# Sequence swaps in a minibinder against a Bacillus DUF1878 protein

The target was a DUF1878 domain-containing protein from Bacillus.

Target sequence: MENMELEDRLALIEFRQQLLFENTEFSRFLFETKVTKEQLDRIFDLMDALSEEIREEKLITHSSYEQQIYEIVPAKRGNYHFAESISRILHEGRRWPEVFEHVYGSMEKFKSYLNKK

Starting binder sequence: SEEEEEAEELFEEIKEAIENLDIEEEVRQEYLDKLENGKYSVKELKEILKIINRMDPNTPEFREALLKALQ

Co-folded model of the target and the binder:
């Protein structure tokens, strides 16, 4: 059932070679987690959509964000570290920085605040 | 207005994003000058930001796309 797979597999190999050549924290993350080019394109589309929602002052919860990531990368369903890492690493690279800040920013501050005792 | 407010937010986001690109200062200033001297709709500003967020700034493809959007 996979007779058209050669071209798809070659495209995947080329994409993974590009990730190795780029050698950034984000490109290594994508390589290690085996995100495909199509999944990455959908992740970027999601980031644009979330950025617009944040500008419109809509609330985006971490669970809602994580669920949308799982829809894009079903192999990572339930892996909240995977979803968190995407937005965090993009934030560190100053790409869509508002997404991680909106979705996760208060959680880290809240944890730090509670630990001051 | 609401549209005017959105454009101002996007303009400042783009300016900050360009200021933070890992590029040569001469190239950065070229982009900033075009941004500051142009007039852009909300739609155009969104396209500019999309280029900056999605593409590697140190490629000819990025430069071509960004300069076209900054016309």

All structures and binding effects described here were predicted by computation, and none was measured.

## Trial 1

Three binder swaps came together: Leu10 to Glu in helix 1, and Leu49 to Asp and Arg54 to Val in helix 3. Leu10 had rested against target Arg55, which Leu49 only grazed. Arg54 had lain against target Phe44 and Trp96, hydrogen-bonded to the Phe44 backbone, and formed salt bridges with Asp45 and Asp48.

Incorporating these swaps was predicted to reduce affinity sharply, so the starting design remained the baseline. No reliable bound structure emerged. Valine cannot reproduce arginine's polar contacts, which was a plausible cause, but the three effects could not be separated.

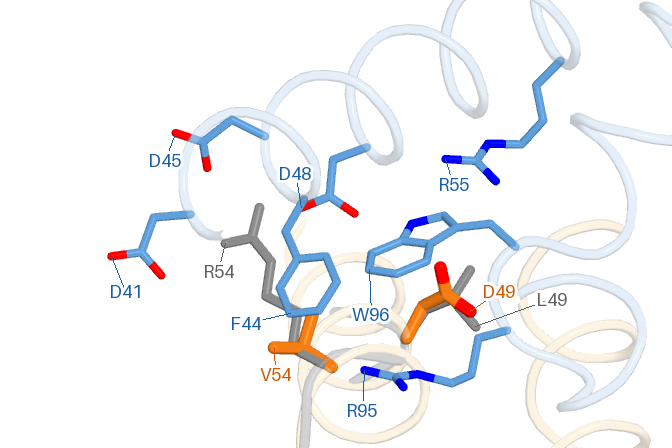
Arg54 to Val and Leu49 to Asp, overlaid on the earlier pose, with old side chains in gray, new ones in orange, and target residues including Phe44, Asp45, Asp48 and Arg55 in blue. Each close-up shows one of several predicted models, with close polar atoms joined by dashes; the text goes by what most predictions agree on, which may be fewer bonds.

## Trial 2

The swap was Glu6 to Ile in binder helix 1, where the glutamate had made no consistent contact with the target.

Predicted binding was essentially preserved, and the baseline stayed as it was. Isoleucine found no lasting partner either, which probably explained why exchanging a charge for a hydrophobic group mattered so little.

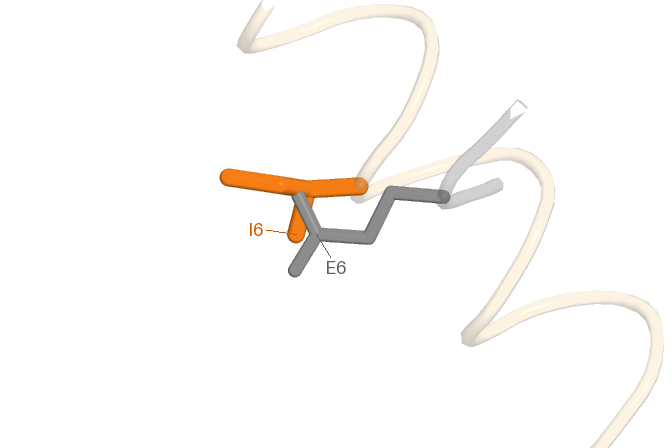
Glu6 to Ile, with no target residue near enough to be drawn.

## Trial 3

This trial changed Asn53 to Lys in binder helix 3. The asparagine had hydrogen-bonded through its backbone to target Arg95, while its side chain sat against target Trp96 and hydrogen-bonded to that residue's backbone.

The swap was expected to leave the binder holding the target far less tightly, and it was dropped. The complex could not be modelled with confidence. Lysine's long, charged side chain was probably a poor substitute for a short amide, particularly beside the target's positive Arg95.

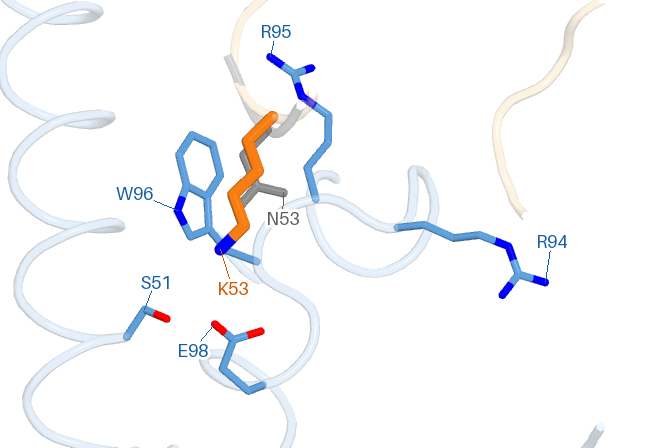
Asn53 to Lys, with target Ser51, Arg94, Arg95, Trp96 and Glu98.

## Trial 4

Next came Leu49 to Phe in binder helix 3. The leucine had made only glancing contact with target Arg55.

With this swap, the complex was predicted to form less readily, so Leu49 stayed. The ring brushed target Ser51, Arg55 and Glu98 without settling against any of them. These polar neighbours may have offered too little hydrophobic surface to repay the added bulk.

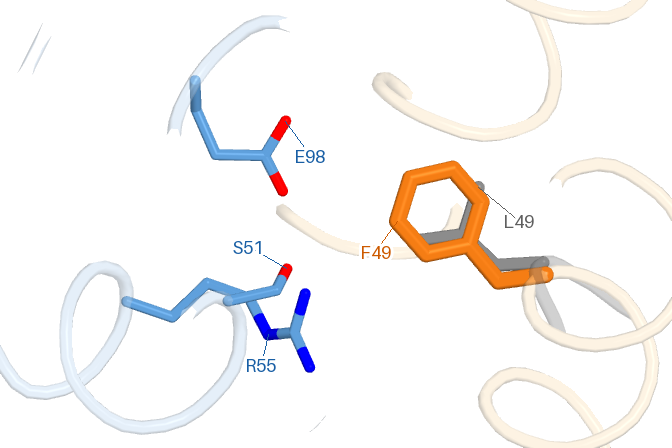
Leu49 to Phe, near target Ser51, Arg55 and Glu98.

## Trial 5

The binder swap Asn53 to Ile replaced the helix 3 residue that hydrogen-bonded to target Arg95 and Trp96.

With isoleucine, the binder was computed to grip the target much worse, and the baseline kept Asn53. No dependable pose was obtained. Isoleucine is fairly compact, but its side chain cannot hydrogen-bond, suggesting that the polar link to the Trp96 backbone mattered.

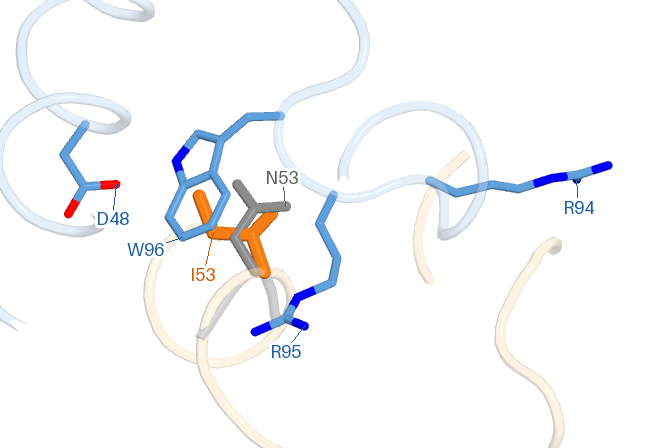
Asn53 to Ile, overlaid on the earlier pose, with target Asp48, Arg94, Arg95 and Trp96.

## Trial 6

Glu9 to Lys reversed a charge in binder helix 1, where the glutamate had only skimmed target Arg55.

Incorporating the swap boosted predicted affinity, and this design became the baseline. Lys9 lay along target Arg55, hydrogen-bonded to its backbone and formed a salt bridge with target Glu57. Both parts of lysine seemed useful: the hydrocarbon stem supplied packing, and the positive tip reached oxygen partners that glutamate could not use.

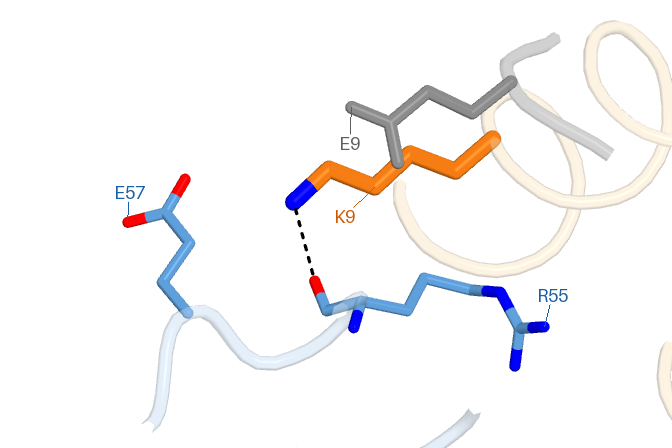
Glu9 to Lys, beside target Arg55 and Glu57.

## Trial 7

The swap was Asn53 to Tyr in binder helix 3. The asparagine had bonded to target Arg95 and to the backbone of Trp96, against which it also rested.

Modelled binding was impaired, and the swap was not kept. Tyrosine retained the backbone bond to Arg95 and lay against target Arg95, Trp96 and Pro97. However, the bond to the Trp96 backbone disappeared, as did one from the backbone of binder Arg54 to Arg95. Broader packing apparently did not make up for the lost hydrogen bonding.

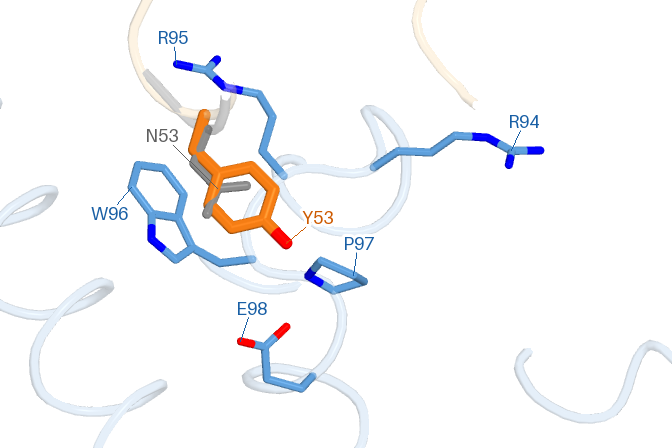
Asn53 to Tyr, with target Arg94, Arg95, Trp96, Pro97 and Glu98.

## Trial 8

Asn20 to Gln lengthened a side chain in binder helix 1 that, in this baseline, leaned against target Arg94.

In the prediction, the swap left the binder holding on about as tightly, so Asn20 stayed. Glutamine kept the packing and added a hydrogen bond to Arg94. Such a bond may bring little net gain when it merely replaces bonds to water.

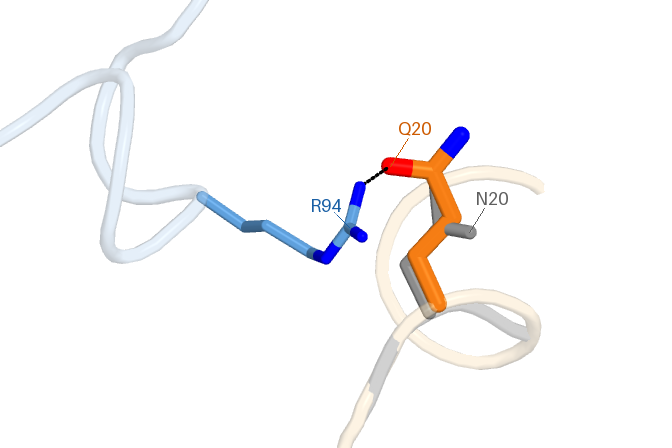
Asn20 to Gln, beside target Arg94.

## Trial 9

This trial changed Lys50 to Glu in binder helix 3. The lysine had been in only marginal contact with target Asp48.

After the swap, the complex was expected to form far less readily, and the baseline was unchanged. The binder could not be placed reliably on the target. Repulsion between the new carboxylate and Asp48 was a likely reason, since charges can interact without close packing.

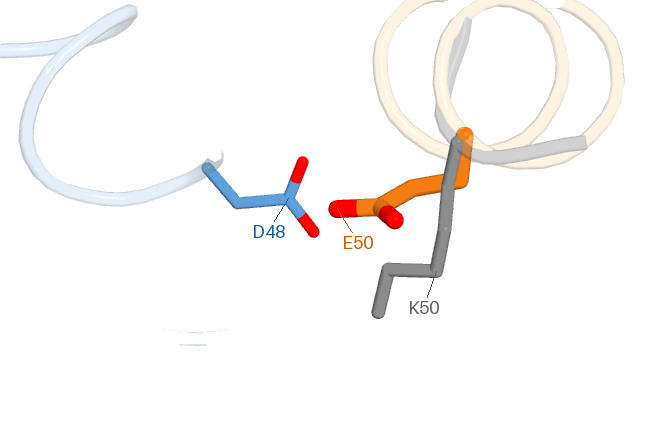
Lys50 to Glu, overlaid on the earlier pose, near target Asp48.

## Trial 10

Lys46 to Leu altered a residue in binder helix 3 that had formed a salt bridge with target Glu52.

With leucine, the binder's predicted grip was worse, so Lys46 was retained. Leu46 only grazed target Arg55, and binder Lys9 no longer packed against that arginine. Losing the salt bridge probably accounted for part of the cost, with the disturbed packing perhaps adding to it.

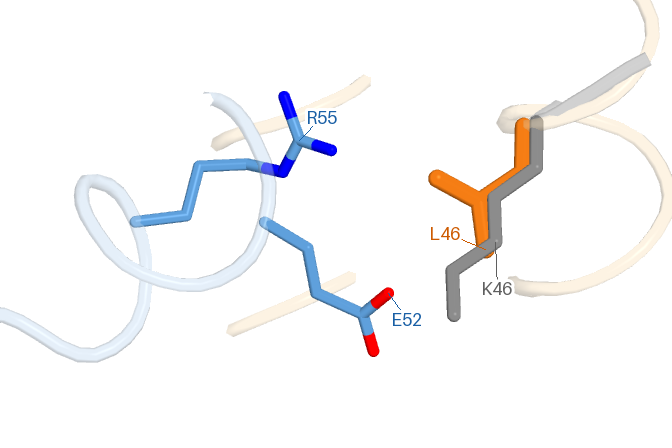
Lys46 to Leu, with target Glu52 and Arg55.

## Trial 11

Three binder swaps were combined: Glu6 to Ile and Asn20 to Glu in helix 1, and Lys50 to Arg in helix 3. In this baseline, Glu6 sat near the similarly charged target Glu52, Asn20 rested on target Arg94, and Lys50 brushed target Asp48.

Incorporating the set was predicted to boost affinity, and all three swaps entered the baseline. Glu20 kept the packing on Arg94 and gained a salt bridge to it. Ile6 lightly touched target Arg55, while Arg50 remained at the fringe of Asp48. The new charge pair and relief of repulsion near Glu52 were both plausible contributors. Glu6 to Ile had been neutral alone, but on an earlier baseline, so no single swap could be credited.

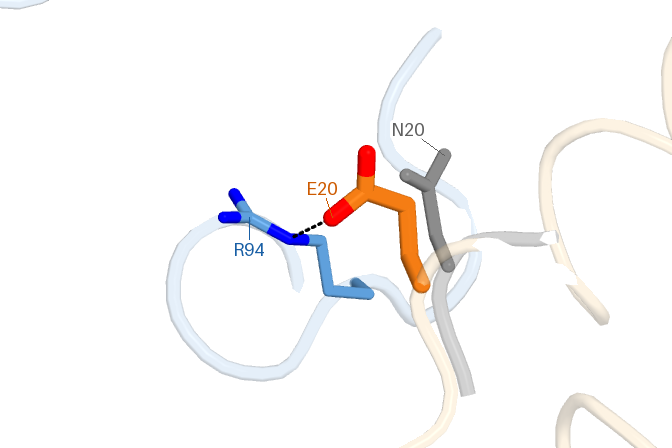
Asn20 to Glu, beside target Arg94.

## Trial 12

The swap was Leu10 to Asp in binder helix 1, where leucine had nestled against target Arg55.

Computed binding was severely impaired, and Leu10 stayed. Asp10 formed a salt bridge with Arg55, but binder Lys9 lost both its packing against that residue and its hydrogen bond to the Arg55 backbone. Arginine offers a hydrocarbon stem as well as a charge, and nonpolar contact from this position seemed worth more than an ion pair.

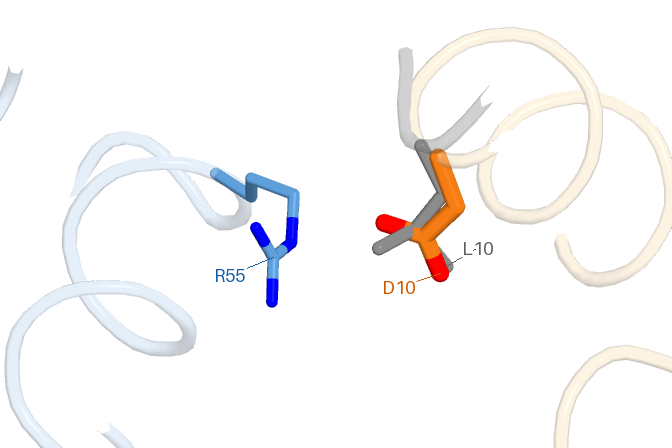
Leu10 to Asp, next to target Arg55.

## Trial 13

Glu13 to Gln neutralized a charge in binder helix 1. The glutamate had formed a salt bridge with target Arg55 while lying close to the negative target Glu98.

The swap was predicted to leave the binder holding the target more tightly, and it joined the baseline. Gln13 hydrogen-bonded to both Arg55 and Glu98. An amide can accept a bond from arginine and donate one to glutamate, so it probably removed the repulsion while satisfying both neighbours.

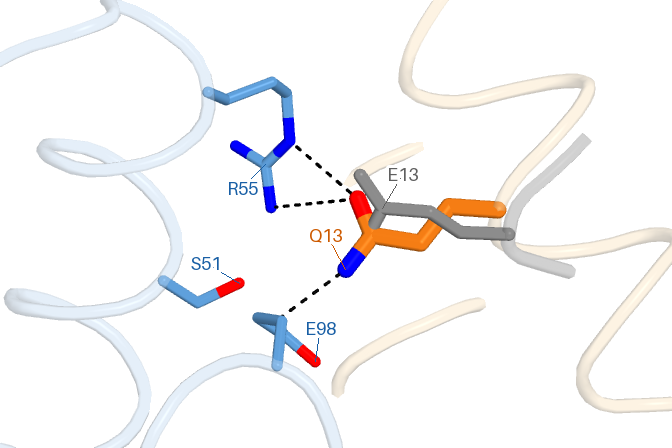
Glu13 to Gln, with target Ser51, Arg55 and Glu98.

## Trial 14

Binder helix 3 received Arg50 to Tyr, Asn53 to Arg and Arg54 to His. Arg50 had skimmed target Asp48, and Asn53 had bonded to target Arg95 and Trp96. Arg54 had engaged target Phe44, Asp45, Asp48, Arg95 and Trp96.

With these swaps, the modelled complex formed much less readily, and none was carried forward. There was no trustworthy pose to inspect. Removing positive charges near the target's aspartates and losing the Asn53 amide could each have contributed.

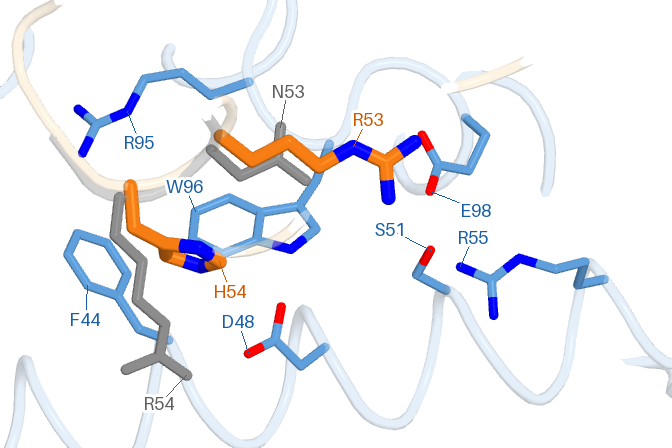
Arg54 to His and Asn53 to Arg, overlaid on the earlier pose, with target residues including Phe44, Asp48, Arg95 and Trp96.

## Trial 15

Asn53 to Tyr was tried on the updated baseline, whose helix 3 asparagine still bonded to target Arg95 and the Trp96 backbone.

With tyrosine, this binder was predicted to grip the target far worse, and the swap was discarded. Tyr53 kept its backbone bond to Arg95, pressed against target Arg95, Trp96 and Pro97, and hydrogen-bonded to target Glu98. Even that extra bond apparently could not replace the one to the Trp96 backbone. The contacts did not explain why the penalty was larger than in trial 7.

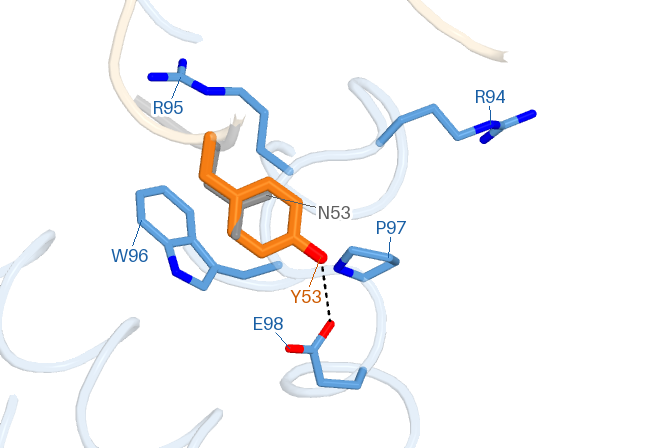
Asn53 to Tyr, alongside target Arg94, Arg95, Trp96, Pro97 and Glu98.

## Trial 16

Asn53 to Trp placed a large aromatic group in binder helix 3, where asparagine had bonded to target Arg95 and Trp96.

Incorporating it greatly reduced predicted affinity, so the baseline stood. The bound arrangement was too uncertain to read contacts from. As with the other replacements here, the likely difficulty was reproducing the short amide's bond to the target backbone, and tryptophan's bulk may have added crowding.

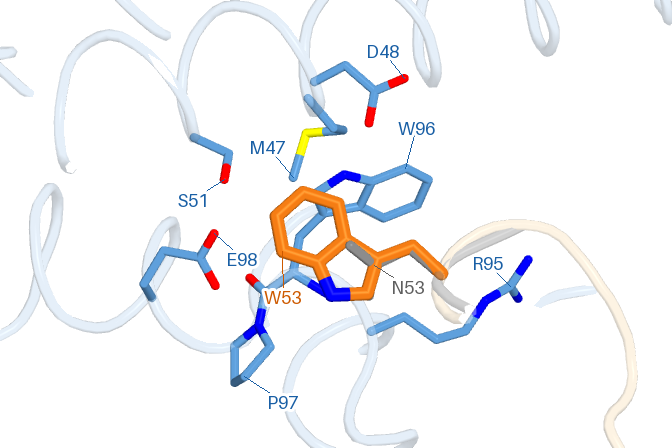
Asn53 to Trp, overlaid on the earlier pose, with target residues including Met47, Asp48, Arg95 and Trp96.

## The final design

The best design was the baseline established in trial 13. It carried Glu6 to Ile, Glu9 to Lys, Glu13 to Gln, Asn20 to Glu and Lys50 to Arg. It was predicted to bind far better than the starting design, and its interface was modelled with confidence.

Final binder sequence: SEEEEIAEKLFEQIKEAIEELDIEEEVRQEYLDKLENGKYSVKELKEILRIINRMDPNTPEFREALLKALQ

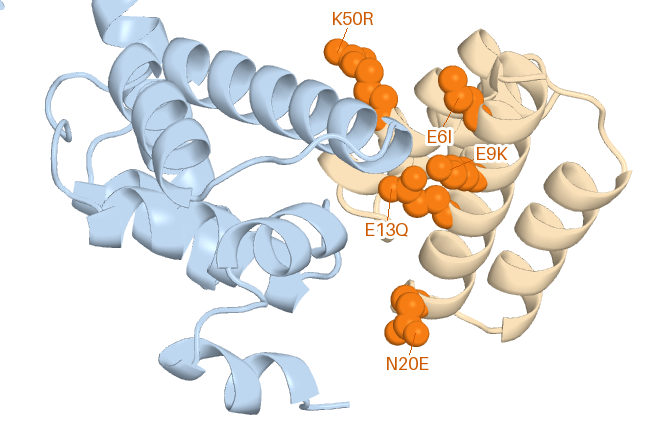
The whole final complex, with the target in pale blue, the binder in pale orange, and side chains that differ from the start as orange spheres.

## What this target wants from a binder

On binder helix 3, the predictions favored asparagine at position 53, whose small amide reached the backbone of target Trp96. Arg54 linked the target's Phe44, Asp45 and Asp48 to the loop bearing Arg95 and Trp96, although it was never swapped alone. Positive side chains were favored at binder positions 46 and 50, facing target Glu52 and Asp48 respectively.

On binder helix 1, the predictions favored complementary residues around target Arg55: lysine at position 9 that also reached target Glu57, leucine at 10 for packing, and a neutral amide at 13 that also bonded to target Glu98. Glutamate at binder position 20 paired with target Arg94, though its support came only from a combined trial.

The predictions argued against basic, hydrophobic or aromatic replacements for binder Asn53, acids at positions 10 and 50, leucine at 46 and phenylalanine at 49. More broadly, they favored matching nearby target charges while preserving existing packing and hydrogen bonds to the target's backbone.